Mutating a nanobody against a Thioclava lipocalin-domain protein

The starting design is a 113-residue nanobody that sits against loops and strands of its target, a lipocalin/cytosolic fatty-acid binding domain-containing protein from Thioclava sp. SK-1. Every structure and binding outcome here is a computer prediction, not a measurement.

Target sequence: MRADDTSISSIVLFSPERFSGDWQVLESATQGCHGAPQHWRWDGTSRFTLSGVDCTGIKPTHLGGVAALTGPGARMMPDTGFGREPIWVLWVDQDYRIAVLGTPSGQFGQIIGRKGIEDRPDLRKAAREILEFNGYFPAAIGH

Starting nanobody: QVQLQESGGGLVQPGGSLRLSCAASGTNLEDSLVGWYRQAPGKERELVASIDDDGSTFYAESVEGRFTISRDNVKNTLYLQMNSLKPEDTAMYYCRDLYTDSWGQGTQVTVSS

The two are predicted to dock like this:
Amino acid sequence: MRADDTSISSIVLFSPERFSGDWQVLESATQGCHGAPQHWRWDGTSRFTLSGVDCTGIKPTHLGGVAALTGPGARMMPDTGFGREPIWVLWVDQDYRIAVLGTPSGQFGQIIGRKGIEDRPDLRKAAREILEFNGYFPAAIGH
Amino acid sequence: QVQLQESGGGLVQPGGSLRLSCAASGTNLEDSLVGWYRQAPGKERELVASIDDDGSTFYAESVEGRFTISRDNVKNTLYLQMNSLKPEDTAMYYCRDLYTDSWGQGTQVTVSS
Repeated sequence: MRADDTSISSIVLFSPERFSGDWQVLESATQGCHGAPQHWRWDGTSRFTLSGVDCTGIKPTHLGGVAALTGPGARMMPDTGFGREPIWVLWVDQDYRIAVLGTPSGQFGQIIGRKGIEDRPDLRKAAREILEFNGYFPAAIGH
Repeated sequence: QVQLQESGGGLVQPGGSLRLSCAASGTNLEDSLVGWYRQAPGKERELVASIDDDGSTFYAESVEGRFTISRDNVKNTLYLQMNSLKPEDTAMYYCRDLYTDSWGQGTQVTVSS
């Protein structure tokens, strides 16, 4: 959850090709989701195919379907996954090793990372600060 | 108290098969997302296969088509059928109930000529 009157922004420069691939959930409000896979497979033109574990509800379930890239920046619209919430990448580091996901509605926030991110606790701390600056309460990622 | 007990690991030649079992108590596996993780030496644990409460399955790309997850709701037991085993499948295999965040002790699978 996040504050109702706080603005939220997605990143302006986004490479779906670099975002494509295997991520793991680092932080979410859904119990049991640390290390859960979240896969984003870019089709080269307009959509990601999603698979892995959906860490946005009360309990973990399987993630499926597609998410269409719907506008400038990193704004995606799932057809089934993530509760069909619009998904915005609020931040991604310069090497696409860690990313912050949010929703314009504030329904959830998440921090996802690539293999090897445990060597960079500074990036994980930065990701938490990005969520806070976008108005997310600590509980939105299980804090 | 949730308890998960794996069995069925062992030494097998490349191309061989093994069936892993995970007996559960203190939780109903049919009501949760449950799965198998593996950890090879020097690597992080990875989700290999899972089955959710409606029977939908997930497989890691590296095992799809070779491994089959299933669940016996009467025995409250999770299974992993592992066919066409490769040396890279060598790992400690763990049963996990994701909803309760519970782990078993693990069973070793070694694929070696």

Numbering is sequential along each chain, not an antibody scheme. The binder's CDR2 loop surrounds target His62: Ser50 and Ser56 hydrogen-bond to it, while Asp52 and Phe58 lie against it. Nearby, binder Asp53 forms a salt bridge with target Lys59. Leu33 in CDR1 and Leu98 and Tyr99 in CDR3 gather around target Pro60. Each design mutates the current lead, initially this nanobody, and is compared with it.

Q: Would F58V likely compromise the binder's hold on the target?

A: Yes, the predicted hold is much weaker. The binder's Phe58 spreads its ring over target Pro37, His39, Gly52 and His62. With valine the model finds no reliable pose, so there are no new contacts to compare.

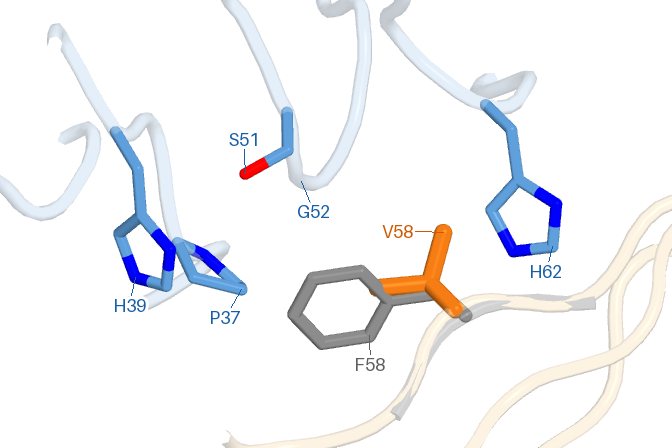
F58V laid onto the earlier design's pose, with the old side chain gray, the new one orange, and target Pro37, His39, Ser51, Gly52 and His62 blue. Each close-up shows one of several predicted models, with close polar atoms joined by dashes; the text counts only contacts that most of the models share.

Q: Is the predicted effect of S50N on affinity positive, negative, or null?

A: Strongly negative. The binder's Ser50 hydrogen-bonds to target His62. Asparagine can form hydrogen bonds too, but its longer amide may not fit, and the complex becomes uncertain.

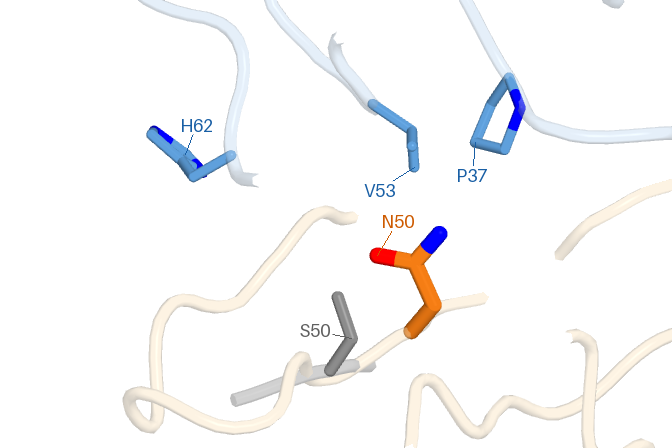
S50N with target Pro37, Val53 and His62.

Q: How does S56L change modelled binding?

A: It erodes binding severely. The binder's Ser56 hydrogen-bonds to target His62 through both backbone and side chain. Leucine lacks the hydroxyl, which may be why no convincing pose emerges.

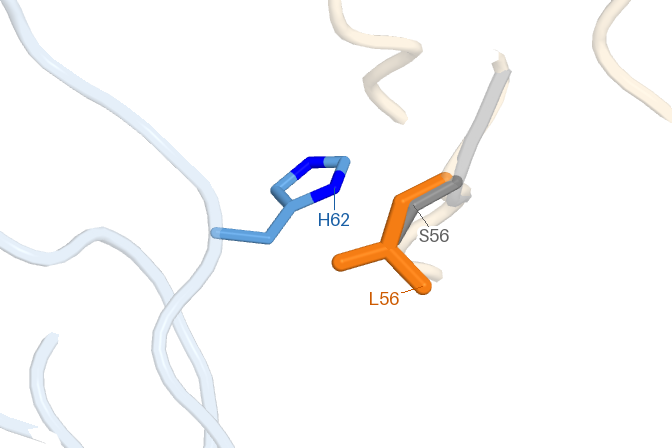
S56L near target His62, laid onto the earlier design's pose.

Q: Does S32D raise, lower, or preserve computed binding?

A: It raises it, and this design becomes the current lead. The binder's Ser32 has no consistent target contact, whereas aspartate just grazes target Lys59, plausibly drawn by its positive charge. Binder Asp52 also gains contact with target Thr61 and a hydrogen bond to the His62 backbone, so the benefit may be partly indirect.

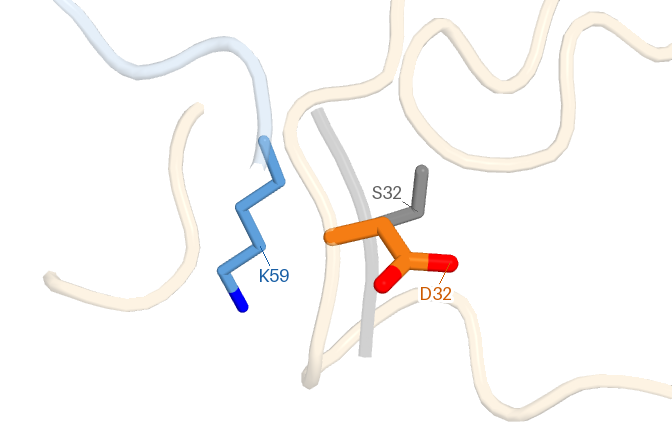
S32D with target Lys59.

Q: Suppose the budget covers only variants predicted to bind better. Does S50N, now added to S32D, qualify?

A: It doesn't; predicted binding plunges. Replacing the serine that bonds to target His62 again leaves no dependable pose, even with binder Asp32 present.

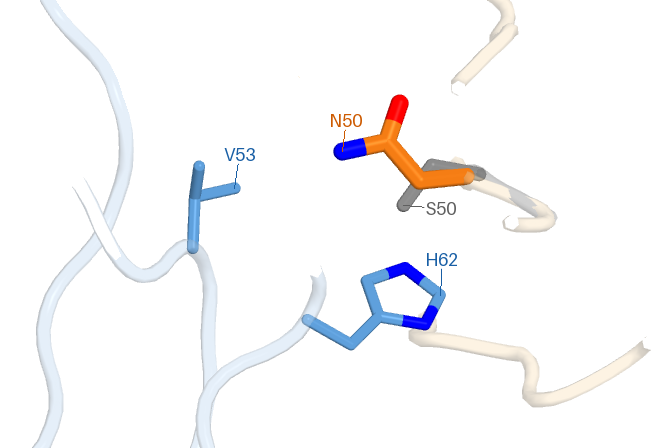
S50N near target Val53 and His62, laid onto the earlier design's pose.

Q: Would F58V likely loosen the current lead's hold?

A: Yes, the model expects it to loosen greatly. This time there is a pose to inspect: valine keeps target His62 but misses Pro37, His39 and Gly52, and binder Asp52 loses target Thr61. These losses accompany the drop without proving its cause.

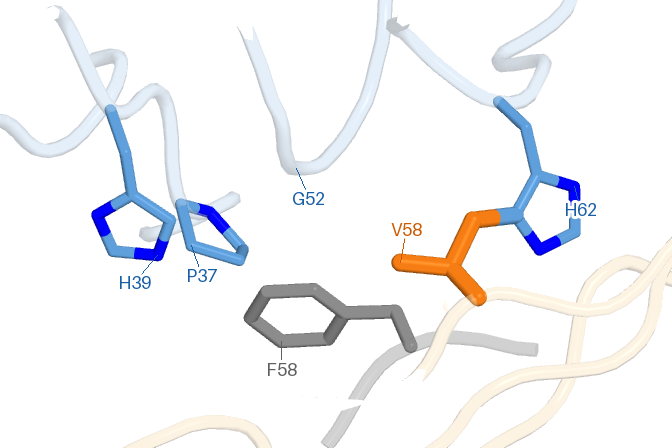
F58V with target Pro37, His39, Gly52 and His62.

Q: Is the effect of L33W on computed affinity positive, negative, or null?

A: Negative, by a wide margin. The binder's Leu33 nestles against target Val53, Pro60, Thr61 and His62. Tryptophan is also hydrophobic, but its double ring is probably the wrong size and shape, and the model cannot settle on a pose.

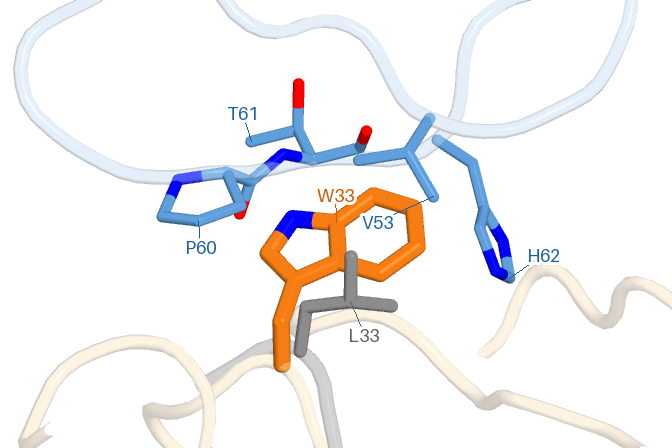
L33W near target Val53, Pro60, Thr61 and His62, laid onto the earlier design's pose.

Q: What does S50T do to predicted binding?

A: It erodes binding badly. Threonine retains the hydroxyl with which binder Ser50 bonds to target His62, yet yields no trustworthy pose. That one added methyl group does this suggests very little spare room.

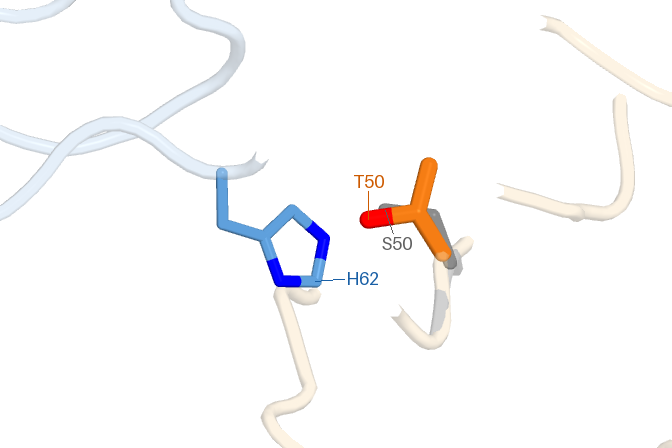
S50T near target His62, laid onto the earlier design's pose.

Q: Does L98F raise, lower, or preserve modelled binding?

A: It raises it, so L98F joins S32D in the current lead. The binder's Leu98 by now touches only target Pro60, while phenylalanine also reaches Ala36 and Val53, probably covering this nonpolar patch better. Binder Arg96 gains a hydrogen bond to the target's His34 backbone, and binder Tyr99 and Glu44 meet target Gln31 and Lys115, respectively. Binder Phe58 lets go of target Pro37.

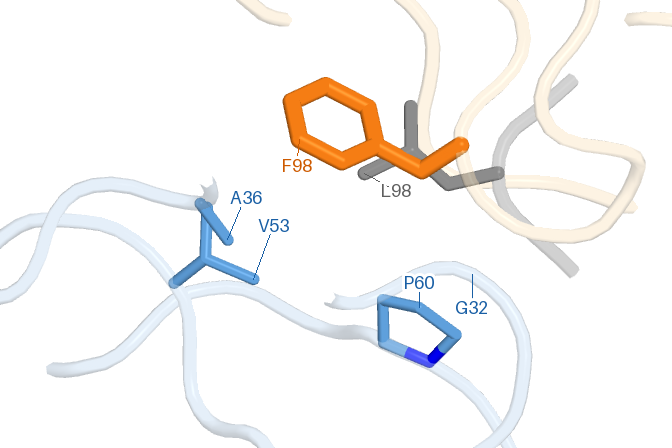
L98F with target Gly32, Ala36, Val53 and Pro60.

Q: If only predicted improvements are worth keeping, does S56P qualify?

A: It doesn't; predicted binding falls steeply. Proline still touches target His62, but has neither serine's hydroxyl nor a backbone NH, and both hydrogen bonds vanish. Binder Ser50 and Leu33 lose their links to that histidine too. A salt bridge to target Lys59, which binder Asp32 makes in the current lead, passes to Asp53. As with leucine, losing the polar side chain probably matters.

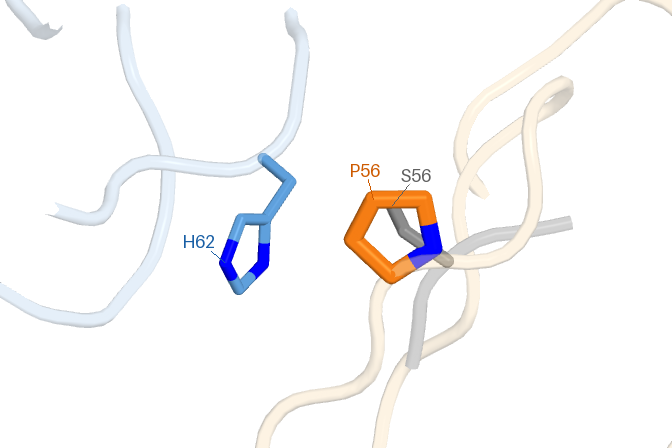
S56P with target His62.

Q: Would Y99D likely weaken the binder's grip?

A: Yes, the predicted grip is far weaker. The binder's Tyr99 rests on target Gln31, Lys59 and Pro60, and its backbone hydrogen-bonds to Gln31. With aspartate the pose shifts, and the residue bonds to target His62 instead. Binder Asp32 loses its salt bridge and Leu33 loses target Thr61. The broad ring appears to help keep the nanobody seated.

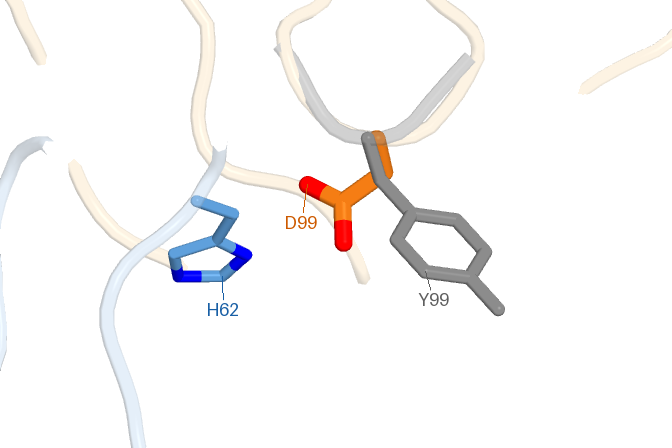
Y99D with target His62, the old binder laid onto the new pose.

Q: Is the expected effect of L33I on affinity positive, negative, or null?

A: Sharply negative. Isoleucine keeps leucine's contacts with target Val53, Pro60 and His62 but misses Thr61, and the salt bridge to target Lys59 moves from binder Asp32 to Asp53. The two side chains are isomers, so shape seems to matter beyond hydrophobicity.

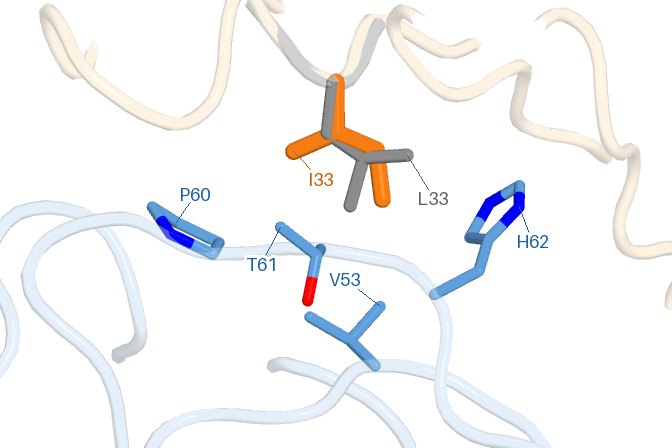
L33I with target Val53, Pro60, Thr61 and His62.

Q: How does F98V alter computed binding?

A: It erodes binding heavily, leaving no credible pose. Valine is probably too short to span target Ala36, Val53 and Pro60 as binder Phe98 does. This fits leucine falling between the two.

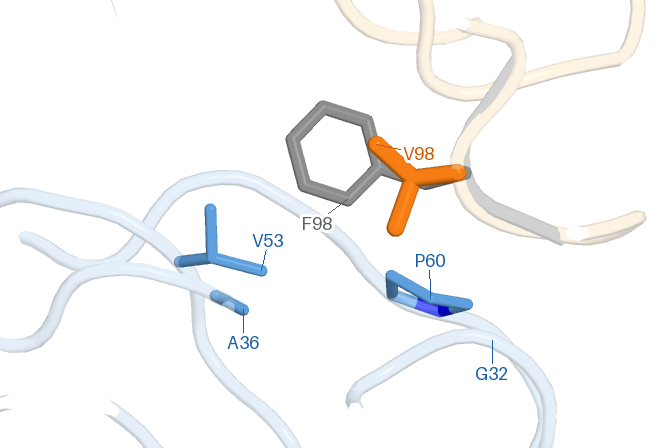
F98V near target Gly32, Ala36, Val53 and Pro60, laid onto the earlier design's pose.

Q: Does F58A raise, lower, or preserve predicted binding?

A: It raises it, and F58A is carried into the current lead. Alanine gives up the ring's contacts with target His39, Ser51 and Gly52, keeping only His62. Binder Ser50 now also presses against that histidine, while Ser56 loses its backbone bond to it. Valine kept the same lone contact and fared poorly, though in a design without L98F, so the contacts do not explain the difference.

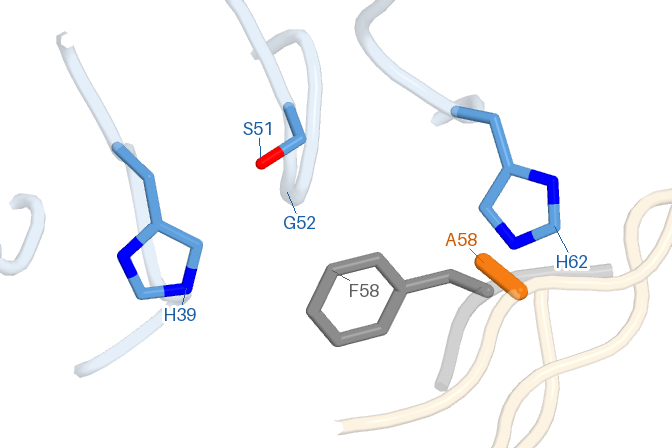
F58A with target His39, Ser51, Gly52 and His62.

Q: On a budget reserved for predicted gains, does A58K qualify?

A: It doesn't; modelled binding drops a long way. Lysine touches target His62 just as alanine does. Its length or charge may be unwelcome, but the contacts show no cause.

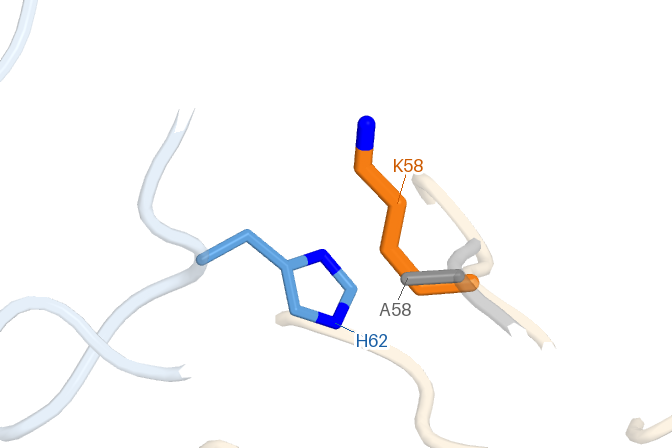
A58K with target His62.

Q: Would S50R likely compromise the hold?

A: Yes, the model predicts a large loss and cannot place the binder reliably. The binder's Ser50 both bonds to and lies against target His62. Arginine, like asparagine and threonine, probably overfills that space.

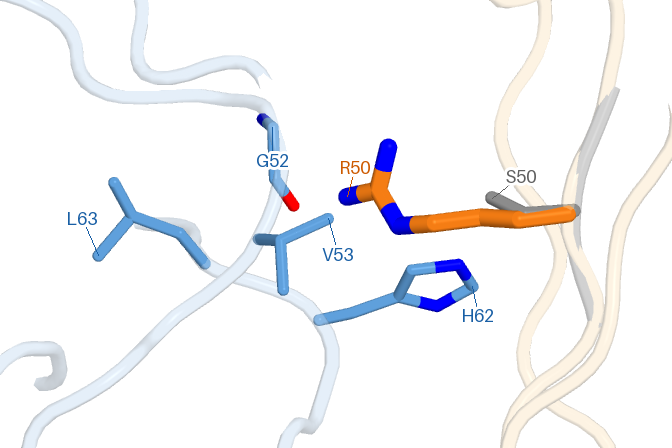
S50R near target Gly52, Val53, His62 and Leu63, laid onto the earlier design's pose.

The best design overall is S32D/F58A/L98F, predicted to bind far better than the start and modelled with a confident interface.

Final nanobody: QVQLQESGGGLVQPGGSLRLSCAASGTNLEDDLVGWYRQAPGKERELVASIDDDGSTAYAESVEGRFTISRDNVKNTLYLQMNSLKPEDTAMYYCRDFYTDSWGQGTQVTVSS

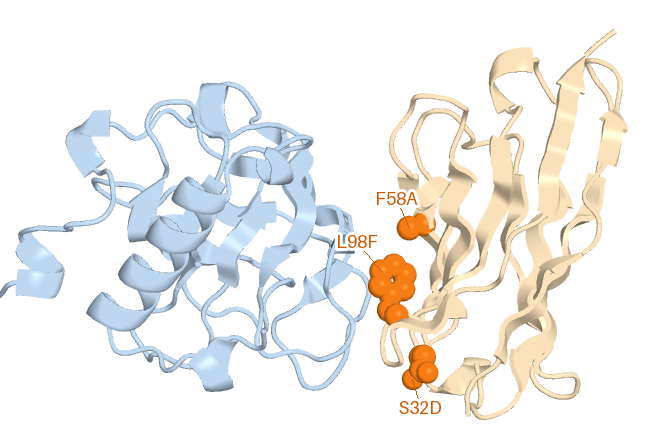
The final complex, target pale blue and binder pale orange, with side chains that differ from the start as orange spheres.

Around target His62, the predictions favor small hydrogen-bonding side chains at binder positions 50 and 56, serine in both, supported by Asp52. Position 58 does best with alanine, for unclear reasons. Over the target's Ala36, Val53 and Pro60, they favor well-matched nonpolar surfaces: binder Leu33 and the aromatic rings of Phe98 and Tyr99, with Arg96 bonding to the nearby target backbone. Aspartate is preferred to serine at binder position 32, near target Lys59, although its salt bridge does not persist in the final model.

The changes to avoid, by these predictions, are enlarging binder Ser50, removing the hydroxyl of Ser56, reshaping Leu33, placing valine or lysine at 58, and trading the rings at 98 and 99 for short side chains.